User: The target is a polyketide cyclase/dehydrase and lipid transport protein from Bacilli.

Target sequence: MKFSFELKTDATLEQVWGLYEDVNKWFSWESDLEDISLESEFKTGTHGTMKLVGRPQVTFVLESVTTNKEFTNKTIIPSIGEIYFSHEISKIDDKTLVKHSVEFVPLNRKAISEDLGLVSQVFSSVPKSVFSLLEVANG

Starting binder: DVDVEIKFYEEDGEYYATFDFKNADFSDLPYFQKLFDSVLENLYKNKGKKIKKVEVIFVKDGPEGKLKQPR

A model of the two together, with the target as the first chain:
């Protein structure tokens, strides 16, 4: 079960990636971010923690990182399942396509219609964050 | 599995949004209502007077075609 938001920007791949790979810059575009830290470099397998306004602190792992292409962080919700936050950039003509996605993988069951409420809630801030990301990337 | 793709694009100086609810139908719509309203509000806040069309697509696996919701 995957929700995505995409749009094109005049910012370069490198301009957008510079805002991804430095988690201290996430405060400029990630909605409601109060705190973020990584245990190591911005690379596949690195664990981190994140705190959003009004929510408990969560841990995540960088499930994949491919410079100038994508990164995905994963959070486990105990007894419920896993949430993947994907961030993809690609060159389309003379612009950059930016795509952010939320994927829910329920624990030991198939996704059902009731899971749409959870994914919709988690995804609700993604379009706002993408617009903020591109505003910062373009200056 | 139900998937949602939201595309925001520009064509000839005007902006378009497509909400594609893949493998969903109208019975799933109550689960999306707050998200749909929130995304629309955000799109209009950012590009309001240049948004030409908002299209809502419901695509279900099988022989049935797309469903459109008027705007």
């Amino acid at each position: 079960m995957k929700f995505s938001f995409e749009l094109k920007t005049d910012a370069t791949l490198e301009q957008v990636w510079g805002l991804y790979e430095d988690v201290n810059k996430w405060f400029s575009w990630e909605s409601d971010l109060e705190d973020i830290s990584l245990e190591s470099e911005f690379k596949t397998g690195t664990h981190g923690t994140m705190k959003l306004v009004g929510r408990p602190q969560v841990t995540f792992v960088l499930e994949s990182v491919t410079t100038n292409k994508e990164f995905t962080n994963k959070t486990i919700i105990p007894s419920i399942g896993e949430i993947y936050f994907s961030h993809e950039i690609s060159k389309i003509d003379d612009k950059t396509l930016v795509k952010h996605s939320v994927e829910f993988v329920p624990l030991n069951r198939k996704a059902i219609s009731e899971d749409l409420g959870l994914v919709s809630q988690v995804f609700s801030s993604v379009p706002k964050s993408v617009f903020s990301l591109l505003e910062v990337a373009n200056g | 599995d139900v998937d949602v793709e939201i595309k925001f694009y520009e064509e000839d100086g005007e902006y378009y949004a497509t909400f594609d609810f893949k493998n969903a139908d109208f019975s799933d719509l109550p689960y999306f209502q707050k998200l749909f309203d929130s995304v629309l509000e955000n799109l209009y806040k950012n590009k309001g007077k240049k948004i030409k069309k908002v299209e809502v697509i419901f695509v279900k696996d099988g022989p049935e075609g797309k469903l459109k919701q008027p705007r």

Model: None of these binders has been made or tested, so all structures and binding effects are predictions.

User: Binder F8 rests against target F5, L7 and F131, while binder S38 grazes target S124. Is F to A at position 8, with S to K at 38, likely to harm binding?

Model: Yes, likely harmful. No reliable pose emerges, and the mutations' effects cannot be separated.

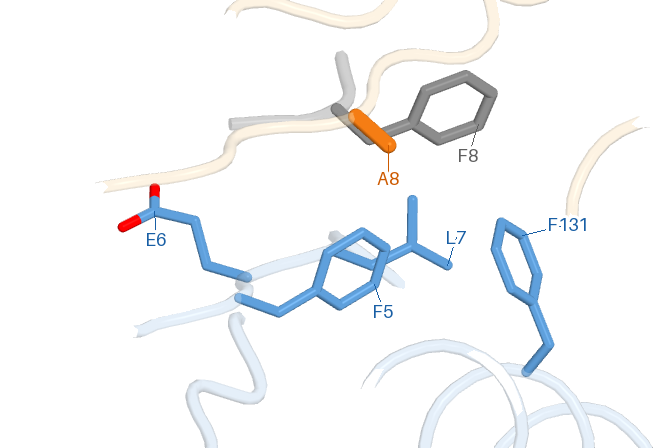
F to A at position 8 beside target F5, L7 and F131, with the old side chain gray, the new orange and the target blue. These views use one predicted model apiece and draw its polar contacts as dashes; a bond that most other predictions lack is treated as absent in the text.

User: What's the verdict on V to S at position 2, I to Q at 6 and N to M at 42? Binder I6 contacts target F5, while binder V2 and N42 only skim the target.

Model: Very unfavourable, with much weaker predicted binding and no dependable pose. Polar glutamine may suit the aromatic surface poorly, but it isn't tested alone.

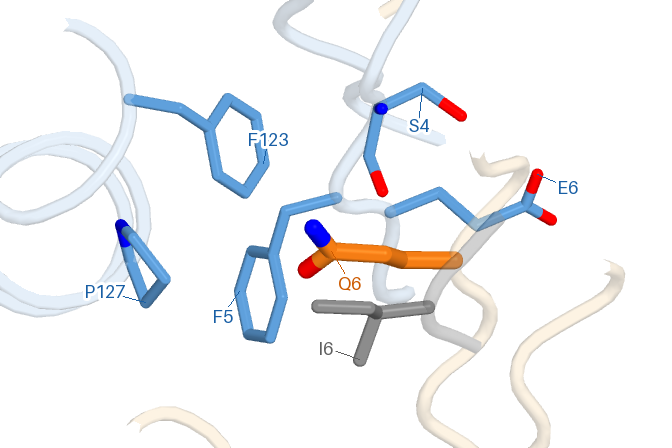
I to Q at position 6, overlaid on the earlier pose, near target F5 and F123.

User: Binder I6 and F8 both lie against target F5. With I to W at position 6 and F to R at 8, is predicted binding weaker or stronger?

Model: Much weaker, most likely. The model cannot place this variant confidently. Added bulk or a charge among hydrophobic residues could be responsible.

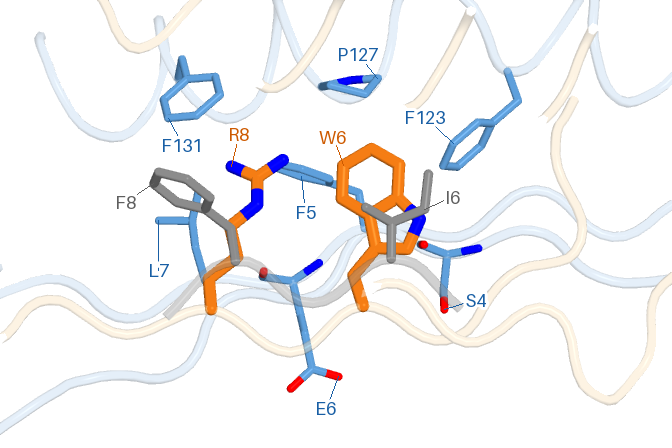
I to W at position 6 and F to R at 8, overlaid on the earlier pose, near target F5, L7 and F131.

User: How do E to N at position 5 and F to A at 8 affect recognition? Binder E5 brushes target S4 and K99, and binder F8 covers target F5, L7 and F131.

Model: Predicted recognition improves, making this the parent. Binder N5 hydrogen-bonds to target E6, while binder A8 keeps the backbone bond to E6 and contact with target F5. Removing a negative charge near E6 may help. Alanine also appears in the first variant, so its companion mutation seems to matter.

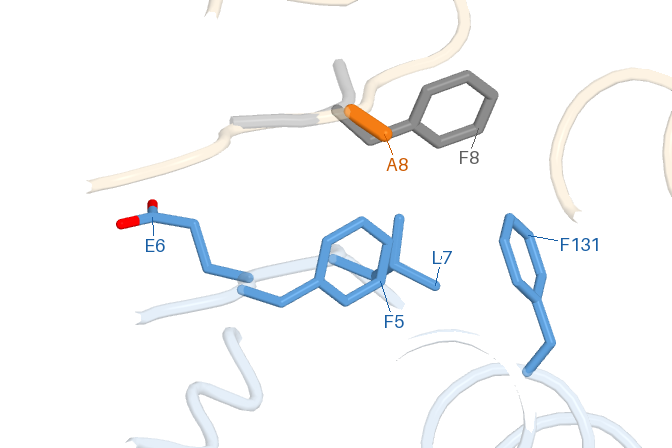
F to A at position 8 beside target F5, E6, L7 and F131.

User: Helix residue L43 of the binder touches target F131. Is L to H at position 43 likely to be harmful?

Model: No, likely neutral, so the parent stays. Histidine still meets target F131. Binder K47 gains a salt bridge to target E135, perhaps offsetting packing lost elsewhere.

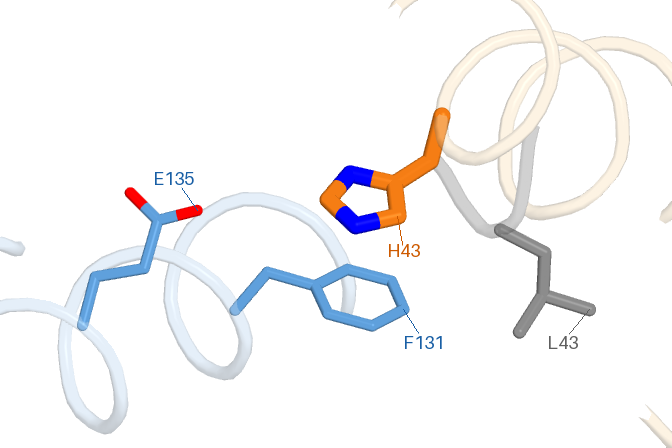
L to H at position 43 near target F131 and E135.

User: What's the verdict on I to V at position 6? The isoleucine bonds through its backbone to target S4 and E6 and touches target F5 and F123.

Model: Favourable: predicted binding improves, and valine is carried forward. It keeps the backbone bonds and target F5 but loses F123. A smaller side chain may let the paired strands settle more comfortably.

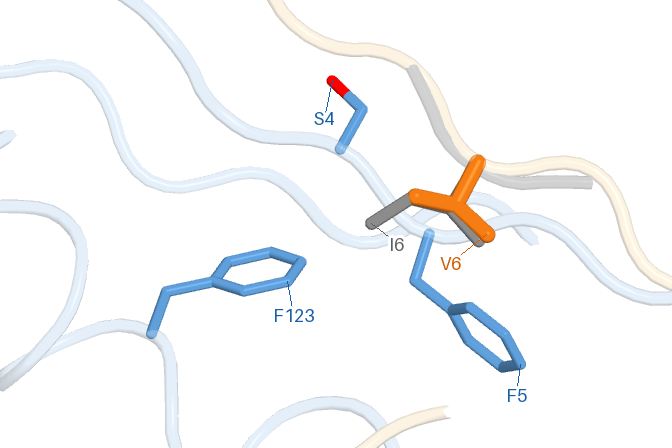
I to V at position 6 near target S4, F5 and F123.

User: Binder V2 has a backbone bond to target K2 and leans on target L116. Is the variant with V to L at position 2 predicted to bind weaker or stronger than the parent?

Model: Much weaker, most likely. Leucine keeps both contacts and adds target M1, while binder D1 loses its hold on M1. That exchange hardly explains so large a drop.

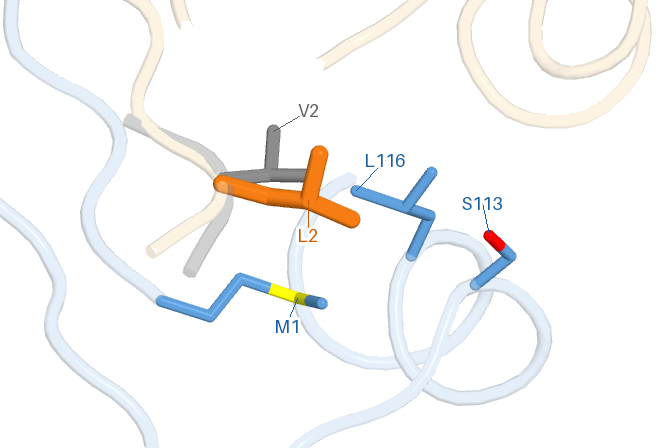
V to L at position 2 near target M1 and L116.

User: What does V to H at position 4 do to recognition? The valine pairs with the backbone of target K2 and S4 and sits against target F3.

Model: Predicted recognition suffers badly, with no trustworthy pose. The larger, polar ring probably fits poorly beside target F3.

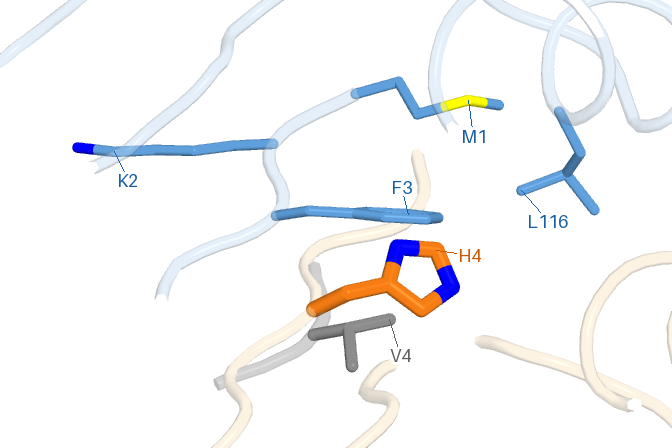
V to H at position 4 near target K2, F3 and L116.

User: Are Y to R at position 9, Y to M at 31 and K to Y at 34 likely to be harmful together? Binder Y9 grazes target L7, Y31 contacts target S113, E114, L116 and S120, and K34 meets target Q121.

Model: Yes, likely very harmful. Binder R9 stays peripheral, M31 retains only target S113 and L116, and Y34 adds target S120. The binder's N-terminus also loses contacts. No single mutation can be blamed.

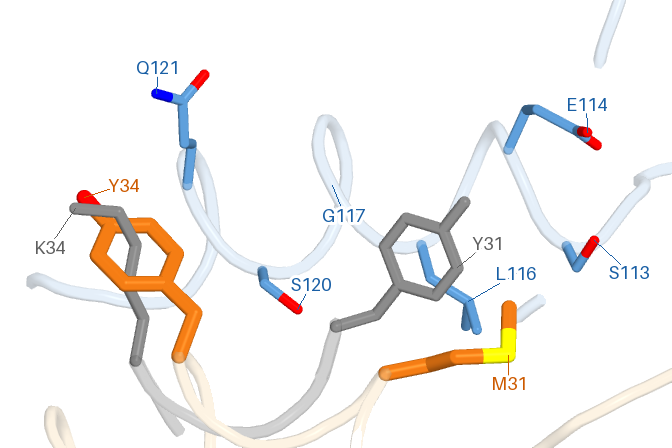
Y to M at position 31 and K to Y at 34 near target S113, L116, S120 and Q121.

User: Binder F32 nestles against target F3 and L116. What's the verdict on F to V at position 32?

Model: Strongly unfavourable, with far weaker binding expected. Valine touches only target F3. It seems too short to span both residues, and it also suits helices less well.

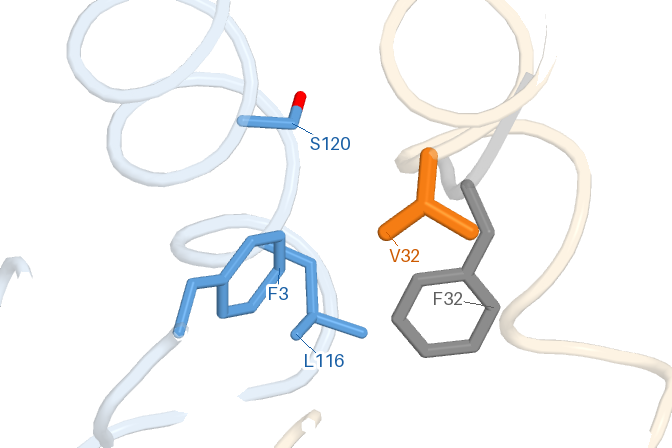
F to V at position 32 near target F3 and L116.

User: Binder A8 touches target F5 and bonds to the backbone of target E6. Would the variant with A to Y at position 8 be expected to bind weaker or stronger?

Model: Much weaker, most likely. Tyrosine reaches target L7 and F131, but binder K34 and V39 lose contact with target Q121 and F5, respectively. The ring may nudge the binder's helix out of place.

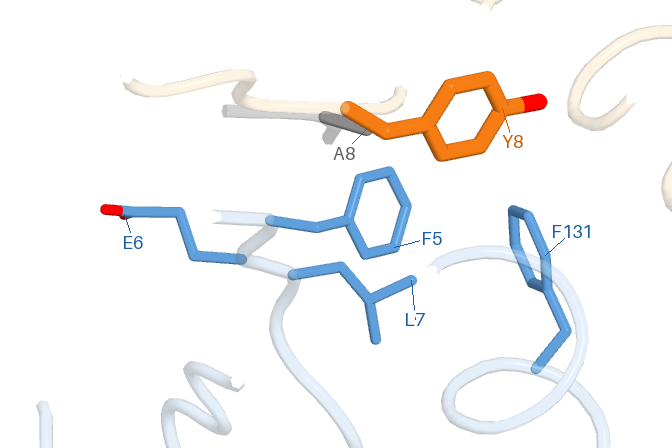
A to Y at position 8 beside target F5, L7 and F131.

User: Can you explain the effect of K to V at position 49 on recognition? This loop lysine has no lasting target contact.

Model: Recognition is predicted to improve, giving a new parent. Valine settles against target F131, plausibly extending the hydrophobic interface. Binder N42 also gains a hydrogen bond to the backbone of target S124.

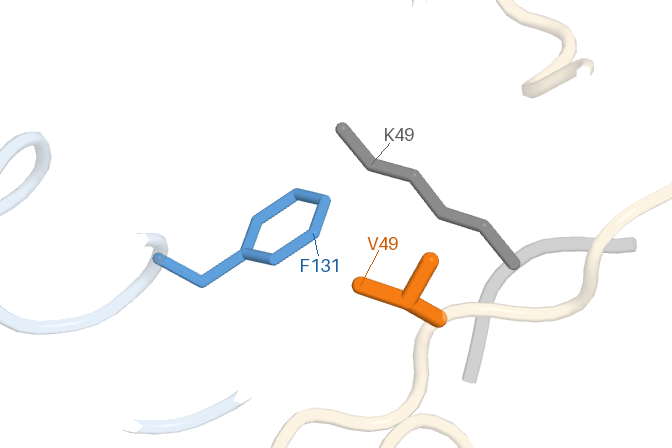
K to V at position 49 beside target F131, with the old binder overlaid on the new pose.

User: Is V to Y at position 4 likely to be harmful? The valine pairs with the target's strand and contacts target F3.

Model: Yes, likely very harmful. Tyrosine preserves those contacts, but binder V2 loses target L116. Together with the histidine result, this suggests too little room for a ring.

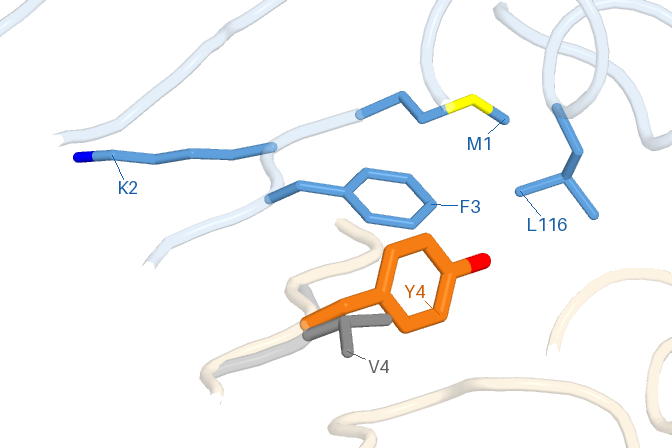
V to Y at position 4 near target K2, F3 and L116.

User: What's the verdict on V to I at position 39, where the valine lies against target F123 and P127?

Model: Neutral. Predicted binding is unchanged, and the parent stays. Isoleucine touches the same residues, so the extra carbon appears tolerated without adding much.

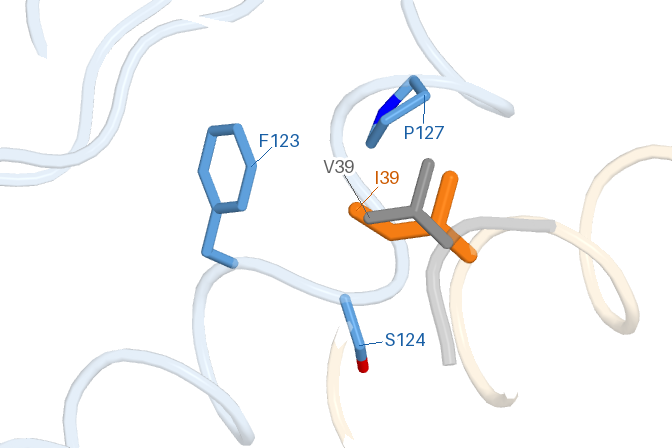
V to I at position 39 near target F123 and P127.

User: Binder Y31 covers target S113, L116 and G117. With Y to T at position 31, is the variant predicted to bind weaker or stronger than the parent?

Model: Probably neither; roughly equal, so tyrosine remains. Threonine only skims target L116, suggesting that the ring's contacts contribute little.

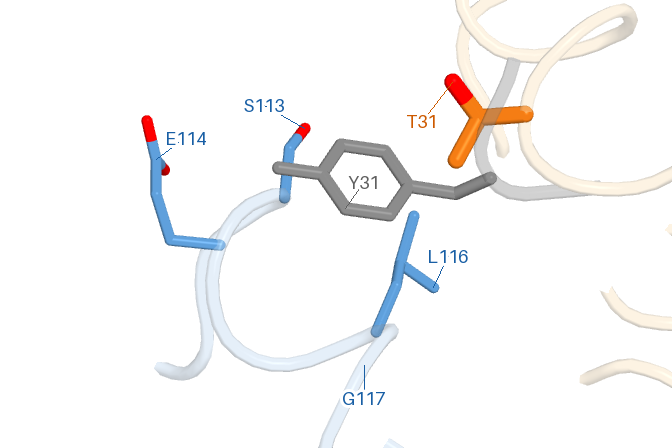
Y to T at position 31 near target S113, L116 and G117.

User: How does recognition respond to F to M at position 32, L to I at 35 and N to G at 42? Binder F32 touches target L116, L35 contacts target F3, S120 and F123, and N42 bonds to target S124.

Model: Predicted recognition suffers. Binder M32 and G42 make no consistent contact, and I35 loses target F123. Any of these losses could matter, and glycine may also loosen the helix.

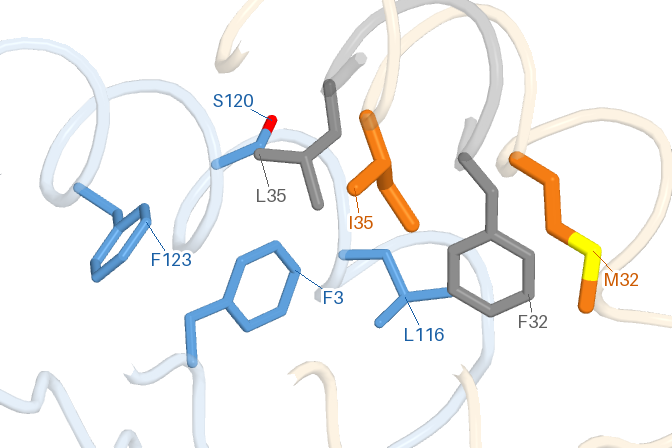
F to M at position 32 and L to I at 35 near target F3, L116 and F123.

User: Are D to S at position 1, V to L at 2 and K to H at 47 likely to be harmful together? Binder D1 brushes target M1, and V2 contacts target K2 and L116. Binder K47 meets target K128, F131 and S132 and forms a salt bridge with E135.

Model: No, likely beneficial, and all are kept. Binder S1 has no stable contact, while L2 lies against target M1 and F3. Binder H47 keeps the packing and hydrogen-bonds to target S132, E135 and the K128 backbone. That network may help, but the credit cannot be divided. Leucine alone fares badly in an earlier parent, so context apparently matters.

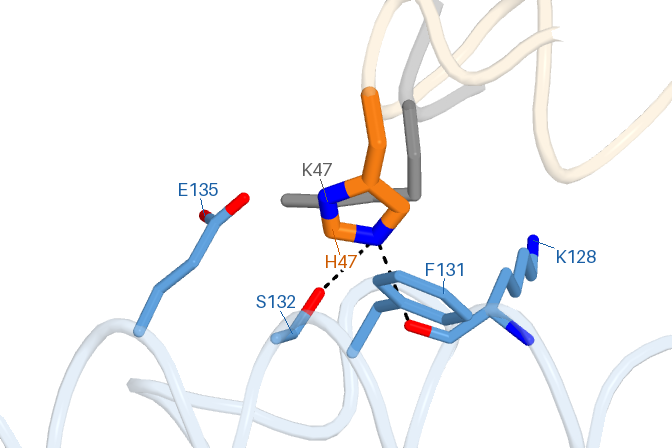
K to H at position 47 near target K128, F131, S132 and E135.

User: Which design comes out best, and what does this target want?

Model: That last variant does, with a confidently modelled interface and far better predicted binding than the start.

Final binder: SLDVNVKAYEEDGEYYATFDFKNADFSDLPYFQKLFDSVLENLYKNHGVKIKKVEVIFVKDGPEGKLKQPR

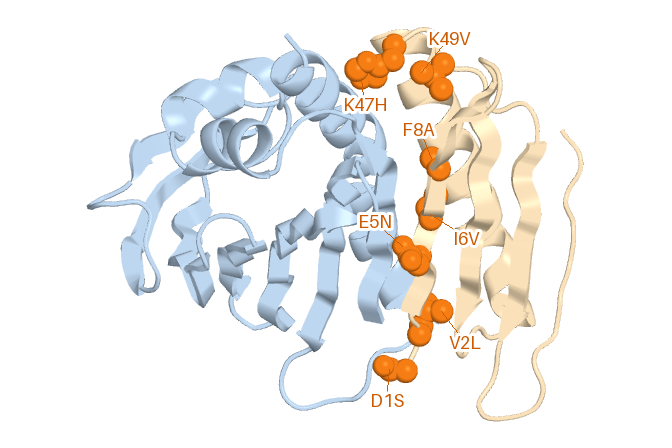
The final complex, with the target pale blue, the binder pale orange and side chains that differ from the start as orange spheres.

The predictions favor a binder strand whose backbone pairs with target K2, S4 and E6. Compact side chains suit it: valine at binder positions 4 and 6, against target F3 and F5, and alanine at 8 alongside asparagine at 5.

On the binder's helix, they favor phenylalanine at 32, near target F3 and L116, and aliphatic residues at 35 and 39, facing the target's helix. Valine at binder position 49 covers target F131, and histidine at 47 offers hydrogen bonds to target S132 and E135. Binder positions 31 and 43 look more forgiving.

The predictions argue against rings at binder position 4, tyrosine at 8 and shrinking 32 to valine. Leucine at 2 is favored only in combination, and extra contacts are no guarantee of a better fit.